Interviewer: The target is a Knr4/Smi1-like domain-containing protein: MDYFDLVLEKIFSFENLGIKKMNNGAVLIGAAPHVAQKAFNHGIFKPLESKDIDFLEMENKTSLPKDYIDFLTQKSNGLNYFVGCLSFDGLRKQLGRDEEAAAQPFSLSDTNVWEKPKNAKPEYFFIGGYGYDGSKLYIDKITNKVHYCARRDATSLKEWNNFEEMMISETERIFKLFDDKGVRLVTSKETLPI

The starting nanobody, numbered sequentially along its chain, is: QVQLQESGGGLVQPGGSLRLSCAASGFTFDGYDMYWVRQAPEKGLEWVSTIRPSGRRAYYKDSVKGRFTVSRDNAKNTLYLQMNSLKPEDAAQYYCARTPPYLNYDLYYDYRGQGTQVTVSS

Co-folded model of the target and the binder:
Amino acid sequence: MDYFDLVLEKIFSFENLGIKKMNNGAVLIGAAPHVAQKAFNHGIFKPLESKDIDFLEMENKTSLPKDYIDFLTQKSNGLNYFVGCLSFDGLRKQLGRDEEAAAQPFSLSDTNVWEKPKNAKPEYFFIGGYGYDGSKLYIDKITNKVHYCARRDATSLKEWNNFEEMMISETERIFKLFDDKGVRLVTSKETLPI
Amino acid sequence: QVQLQESGGGLVQPGGSLRLSCAASGFTFDGYDMYWVRQAPEKGLEWVSTIRPSGRRAYYKDSVKGRFTVSRDNAKNTLYLQMNSLKPEDAAQYYCARTPPYLNYDLYYDYRGQGTQVTVSS
């Protein structure tokens, strides 16, 4: 099973709660009025083109990890689980917080260019994080491992062997922590991978 | 207890300037995106500006770009909005606001202050 088949299975299991397709190609799945009136549990975004990867690499002044390029161009320009409980970053083309601009992933460049944690090495590329405390995930481009770290300190607190393994493990774990309406079954802190 | 306290509003003529402040307490201020939002009579909340936790990156609604500047002083837990070249359409109650981390597609703010009134009239 391709890891993205699991992702699609999990997020679209919420389709009976509504789907909203945006003009920019975002698909918001599963209304979450218990969080906010216009909130949706999950978000998936139109895959990027090669020119978008060129732009990201120019903006970030580094090559992106191959596994993440493949995700962004073949699967989705980012991903959001349970109103930001776990998010994977992408290219944010429209700034602001009006409805259409809000239907975009969190910015890869904001973290990697402007808000990089201390102790981050040049080969670390940040790809997302957790809504409870802003803790982060990054790929180490030398080892191809994925690491979990505190929001402001890139010291590794947990690792997975690669992007696919992390995606399967975290998707299965996170989706057990919420009921079929997206109401959390555990404390907010217990949503962290540690 | 999260608290946000806005100040610095007032009456100004078109083309004038005001500087708003927002004092924050009860949370780790330098760990959050901070926002300025505004509400005109009989309208919903309108996003005005965002500033990232370090203060090094900021974003603006198109209609205020070049006229408004958001800044923060993380040592003083204070958010600022410098408003220049004010127009009648900028008249509103202005709020500073916060969101949960990674809530980037929702028009939801988990805390905001009481607001400060900006009135623009000749």

Designer: All structures and effects on binding described here are computed predictions, not laboratory measurements.

Interviewer: The first trial gives the binder phenylalanine in place of Tyr102 and glycine in place of Leu107. What happens?

Designer: Both sit in CDR3, the third binding loop. Tyr102 lies against target Phe106, Gly128, Gly129, Tyr130 and Gly134, and Leu107 against target Arg97. The pair scores far below the start, with no reliable binding pose. Losing the hydroxyl, the leucine side chain or both could be responsible.

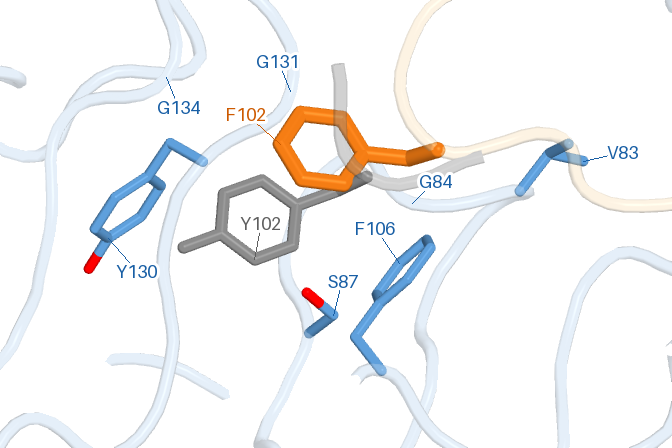
Phenylalanine (orange) in place of binder Tyr102 (gray), with target residues including Ser87, Phe106 and Tyr130 in blue. Dashes in these pictures mark polar contacts in a single prediction; the text counts only contacts that most of the models share.

Interviewer: What about leucine in place of Tyr108?

Designer: This CDR3 tyrosine rests on target Ala36. The swap scores below the start, and the binder's placement becomes uncertain. A flat ring may cover that loop better than a branched side chain.

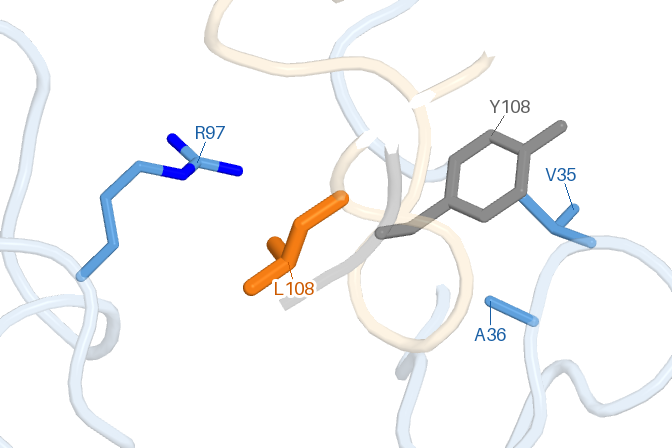
Leucine in place of binder Tyr108, overlaid on the earlier pose beside target Val35, Ala36 and Arg97.

Interviewer: And aspartate in place of Tyr102?

Designer: That removes the ring lying against target Phe106 and Tyr130. It scores below the start and yields no dependable pose. Aspartate is probably too short to fill the space, and its negative charge may be unwelcome.

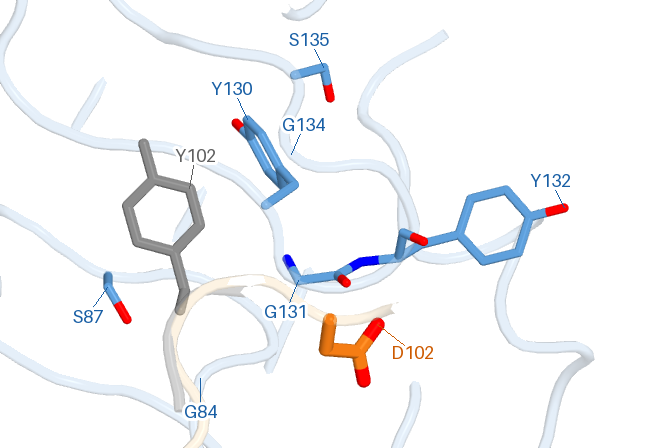
Aspartate in place of binder Tyr102, overlaid on the earlier pose near target Ser87, Tyr130 and Gly134.

Interviewer: How does aspartate in place of Tyr32 fare alongside methionine in place of Arg57?

Designer: Tyr32, in CDR1, only grazes target Arg151, while Arg57, in CDR2, leans on target Trp114. Together the swaps score far below the start, without a trustworthy pose. Arginine pairs well with aromatic rings, so that loss may matter, but the two effects cannot be separated.

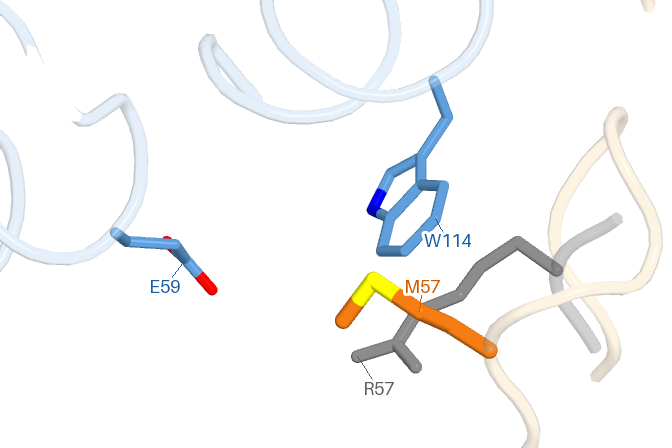
Methionine in place of binder Arg57, with target Glu59 and Trp114.

Interviewer: What does proline in place of Tyr109 do?

Designer: Tyr109, in CDR3, lies against target Arg97. Proline scores below the start, leaving the pose unresolved. It removes the aromatic ring and restricts the backbone, either of which could hurt.

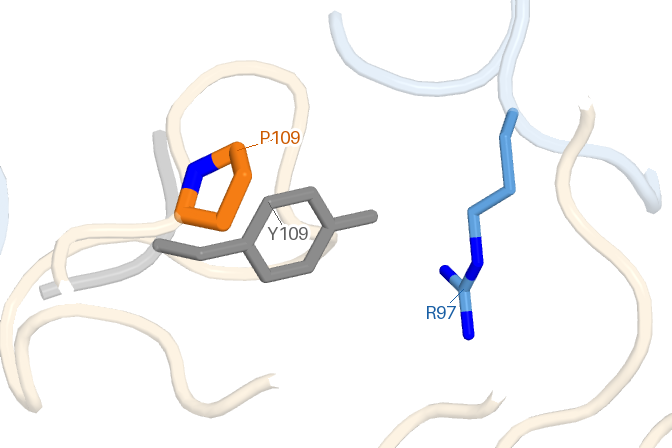
Proline in place of binder Tyr109, with target Arg97.

Interviewer: And asparagine in place of Tyr59?

Designer: This CDR2 tyrosine touches target Leu95 and hydrogen-bonds to target Asp110. The variant scores below the start. No firm pose emerges, but asparagine is plausibly too short to do both jobs.

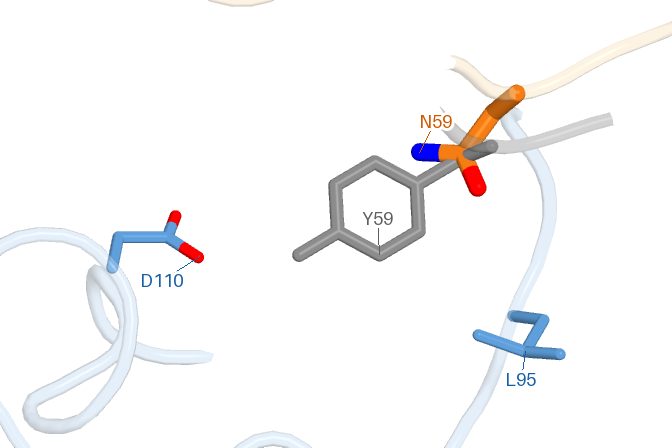
Asparagine in place of binder Tyr59, with target Leu95 and Asp110.

Interviewer: Suppose the binder has arginine in place of Tyr59 and tryptophan in place of Tyr109?

Designer: The first tyrosine meets target Leu95 and Asp110, the second target Arg97. This combination scores far below the start and cannot be placed reliably. Both new side chains are large, so bulk alone seems insufficient, though either swap could account for the drop.

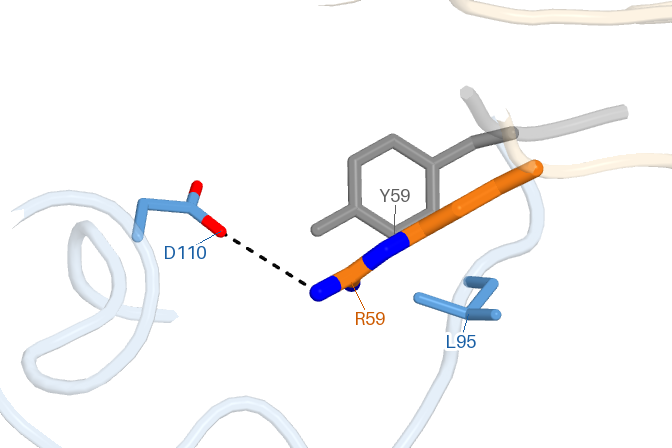
Arginine in place of binder Tyr59, with target Leu95 and Asp110.

Interviewer: What about arginine in place of Pro53, together with aspartate in place of Tyr102?

Designer: Pro53, in CDR2, touches target Glu115, and Tyr102 occupies the patch around target Phe106. The result scores far below the start, with no settled pose. The aspartate alone costs less, suggesting that arginine adds harm, perhaps because proline helps shape CDR2.

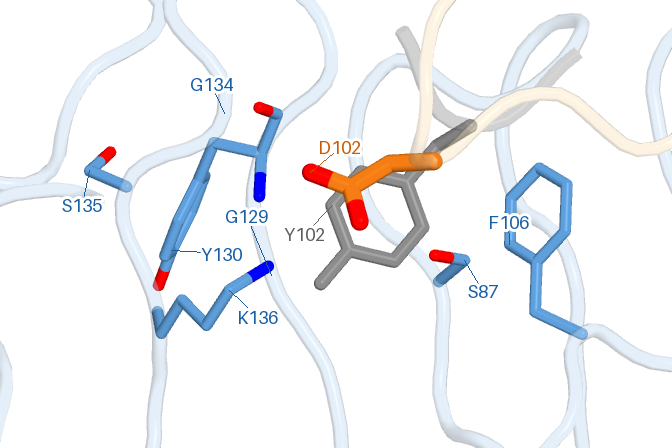
Aspartate in place of binder Tyr102, with target Ser87, Phe106 and Tyr130.

Interviewer: And arginine in place of Tyr109, by itself?

Designer: Again the ring against target Arg97 goes. Arginine scores far below the start, and its contacts are uncertain. Repulsion between the two positive charges is a reasonable guess, on top of the lost tyrosine packing.

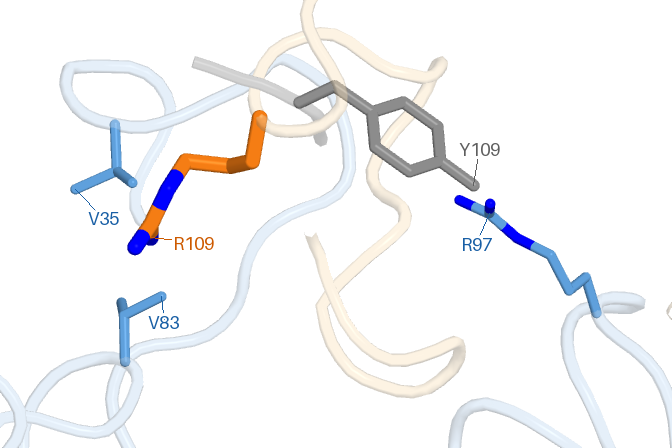
Arginine in place of binder Tyr109, with target Val35, Val83 and Arg97.

Interviewer: What happens with arginine in place of Tyr102?

Designer: The tyrosine lies on target Phe106 and the glycine-rich stretch around Tyr130, without hydrogen bonds. Arginine scores far above the start, and this becomes the best design so far. It keeps much of that packing, forms a salt bridge with target Asp89, and hydrogen-bonds to target Ser87 and the Gly129 backbone. Its long stem probably stands in for the ring while its charged tip reaches polar partners. Elsewhere, binder Asp30 gains a salt bridge with target Arg152, and binder Asn104 a hydrogen bond to target Arg92.

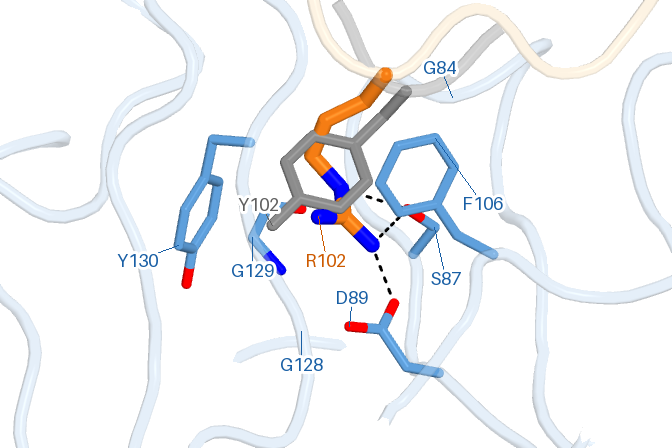
Arginine in place of binder Tyr102, with target Ser87, Asp89, Phe106 and Gly129.

Interviewer: From that design, what about leucine in place of Asp30 and threonine in place of Arg102?

Designer: Asp30, in CDR1, holds target Arg152 through a salt bridge and a backbone hydrogen bond, while Arg102 pairs with target Asp89. The variant scores far below the best design so far and has no credible pose. Removing two charge pairs at once is the likely cause, with each one's share unknown.

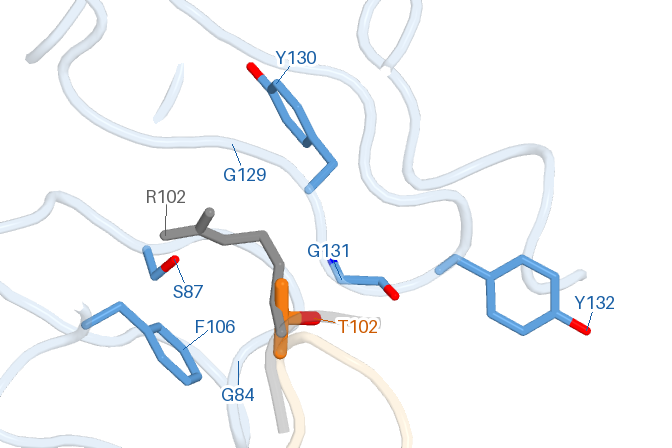
Threonine in place of binder Arg102, with target Ser87, Phe106 and Gly129.

Interviewer: Keeping Arg102, how do glutamine in place of Thr28 and arginine in place of Asp30 fare?

Designer: Thr28, also in CDR1, has no lasting target contact, whereas Asp30 pairs with target Arg152. This trial scores far below the best design so far. Gln28 finds no steady partner either, and Arg30 puts a positive charge near Arg152. Binder Pro53 also loses contact with target Glu115. The charge reversal looks the likelier cause, although it is not tested alone.

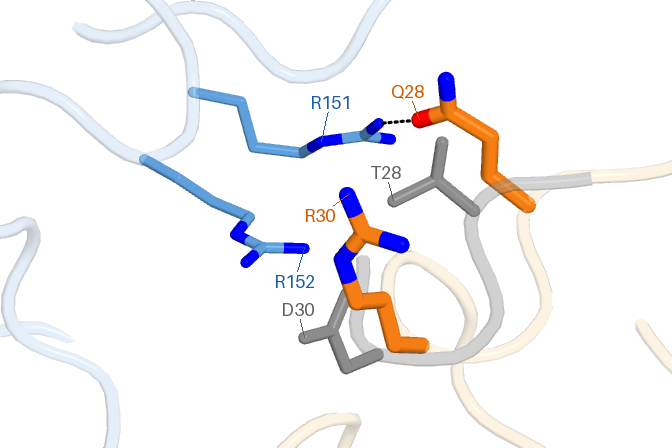
Arginine in place of binder Asp30 and glutamine in place of Thr28, with target Arg151 and Arg152.

Interviewer: What does asparagine in place of Tyr59 do with Arg102 present?

Designer: Tyr59 still spans target Leu95 and Asp110. Here the swap scores far below the best design so far. Asparagine merely brushes Leu95 and makes no hydrogen bond to Asp110, and binder Arg52 stops packing against that aspartate. Both trials of this swap suggest that the position needs tyrosine's reach.

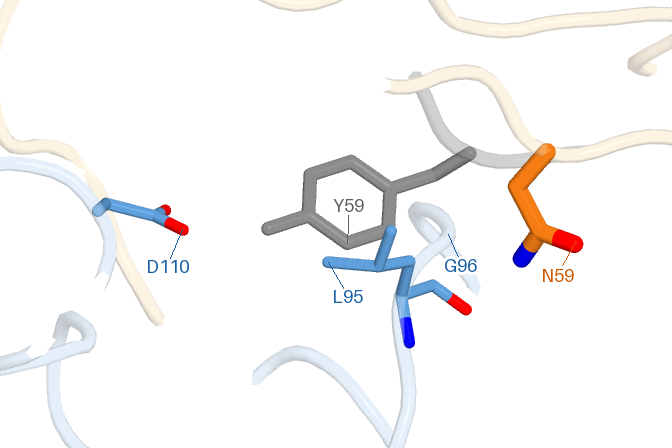
Asparagine in place of binder Tyr59, with target Leu95, Gly96 and Asp110.

Interviewer: And threonine in place of Pro101?

Designer: Pro101, in CDR3, nestles against target Asp133 and Gly134. Threonine scores far below the best design so far. It only skims target Phe106, Gly131 and Gly134, and contacts shift along the loop: binder Tyr105 loses target Val83 and Arg97, while binder Leu103 and Tyr108 pick up target Val83 and Val35, respectively. Proline's rigidity probably holds CDR3 in a useful shape.

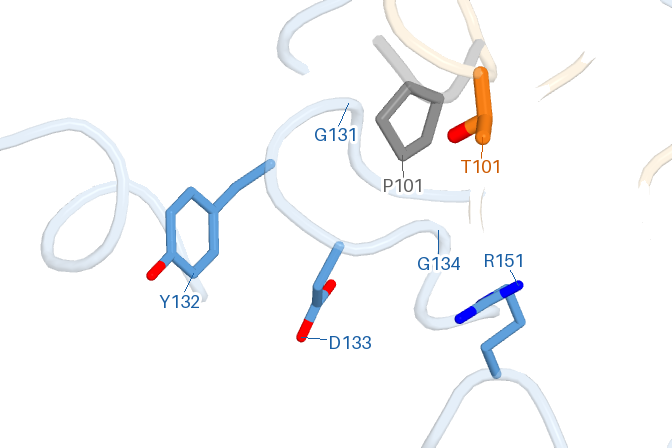
Threonine in place of binder Pro101, with target Gly131, Asp133 and Gly134.

Interviewer: What about glutamine in place of Tyr105 with phenylalanine in place of Asp106?

Designer: In CDR3, Tyr105 hydrogen-bonds to target Asn80 and touches target Val83 and Ala102, while Asp106 lies against target Arg97 and Asp98. Both make backbone hydrogen bonds to Arg97. The pair scores above the best design so far, and both swaps are carried forward.

Gln105 keeps its backbone bond and rests on target Ala39 and Val83. The binder's new Phe106 lies across target Lys38, Asp98 and Glu99, although binder Asn104 loses its bond to target Arg92. Trading a negative charge for a broad ring beside two acidic residues may help, but neither swap can be credited alone.

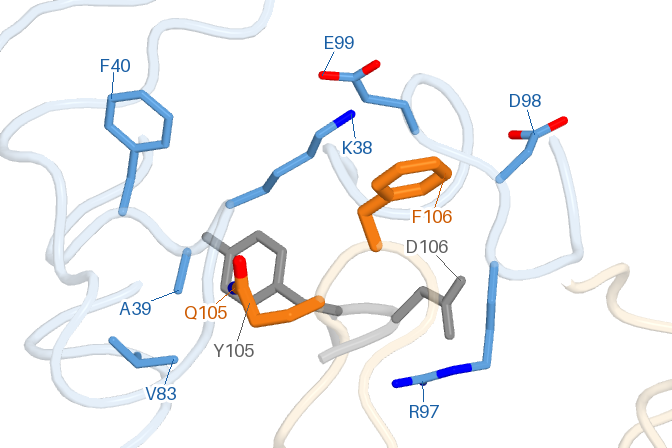
Glutamine in place of binder Tyr105 and phenylalanine in place of Asp106, with target Lys38, Ala39, Val83, Arg97, Asp98 and Glu99.

Interviewer: What does leucine in place of Arg52 do to that design?

Designer: Arg52, in CDR2, touches target Asp110 and Glu115, forming a salt bridge with the former. Leucine scores above the best design so far and is kept. It gives up the salt bridge but still touches both residues and adds target Trp114. Nonpolar contact with that ring may be worth more than a charge pair that must compete with water.

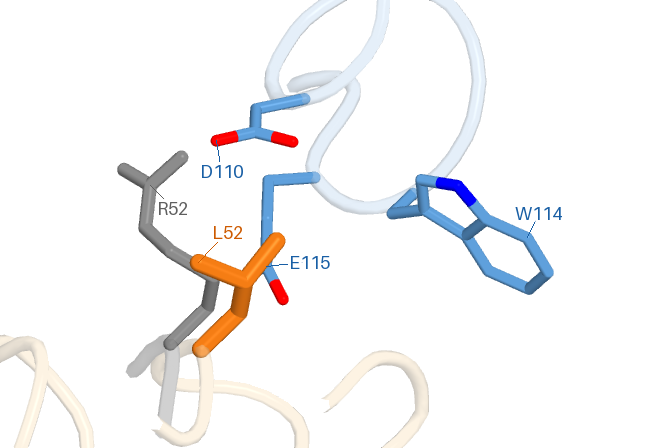
Leucine in place of binder Arg52, with target Asp110, Trp114 and Glu115.

Interviewer: And tyrosine in place of Gly55?

Designer: This CDR2 glycine scarcely reaches target Glu115. Tyrosine scores below the best design so far, so glycine stays. The ring finds no stable target contact. Binder Ser54 gains a hydrogen bond to the backbone of target Trp114, but binder Asp30 loses its salt bridge with target Arg152, and binder Arg102 its contact with target Gly131. The loop may need glycine's flexibility, though the local contacts do not explain those losses.

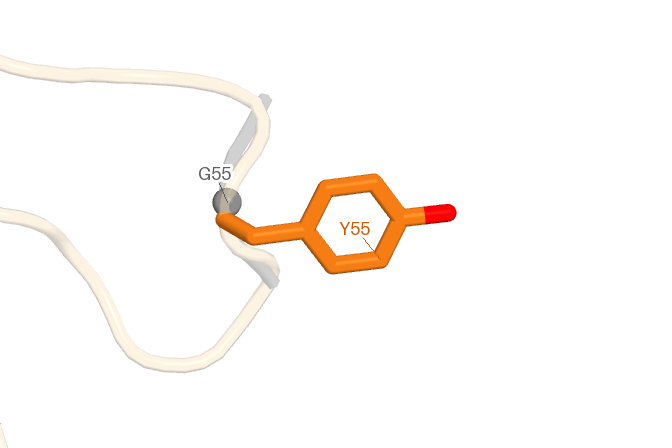
Tyrosine in place of binder Gly55, with no target residue near enough to be drawn.

Interviewer: Which design comes out best overall?

Designer: The one carrying Leu52, Arg102, Gln105 and Phe106, which scores far above the start and has a confidently predicted interface: QVQLQESGGGLVQPGGSLRLSCAASGFTFDGYDMYWVRQAPEKGLEWVSTILPSGRRAYYKDSVKGRFTVSRDNAKNTLYLQMNSLKPEDAAQYYCARTPPRLNQFLYYDYRGQGTQVTVSS

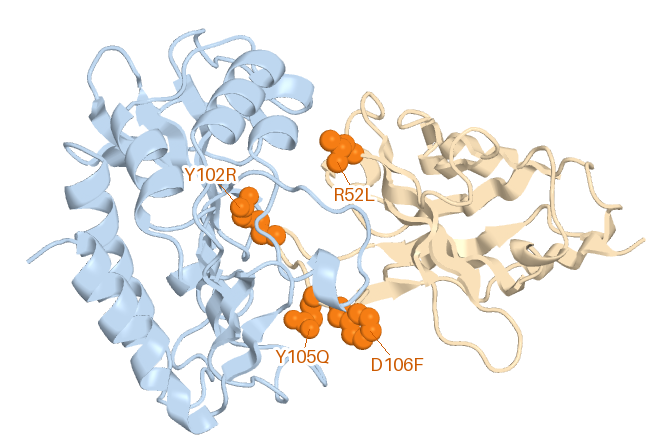
The whole final complex, with the target pale blue, the binder pale orange and side chains differing from the start as orange spheres.

Interviewer: So what does this target want from a binder?

Designer: The predictions most clearly favor arginine at binder position 102, long enough to lie along target Phe106 and charged to meet target Asp89. They also favor a rigid proline at 101, aspartate at 30 facing target Arg152, and tyrosine at 59 spanning target Leu95 and Asp110. At 52 they prefer leucine against target Trp114, even at the cost of a salt bridge. Further along CDR3, they favor Gln105 and Phe106 as a pair, and tyrosines at 108 and 109 against target Ala36 and Arg97.

They argue against positive charge near target Arg97 or Arg152, short side chains at binder positions 59 and 102, and a bulky ring in place of binder Gly55.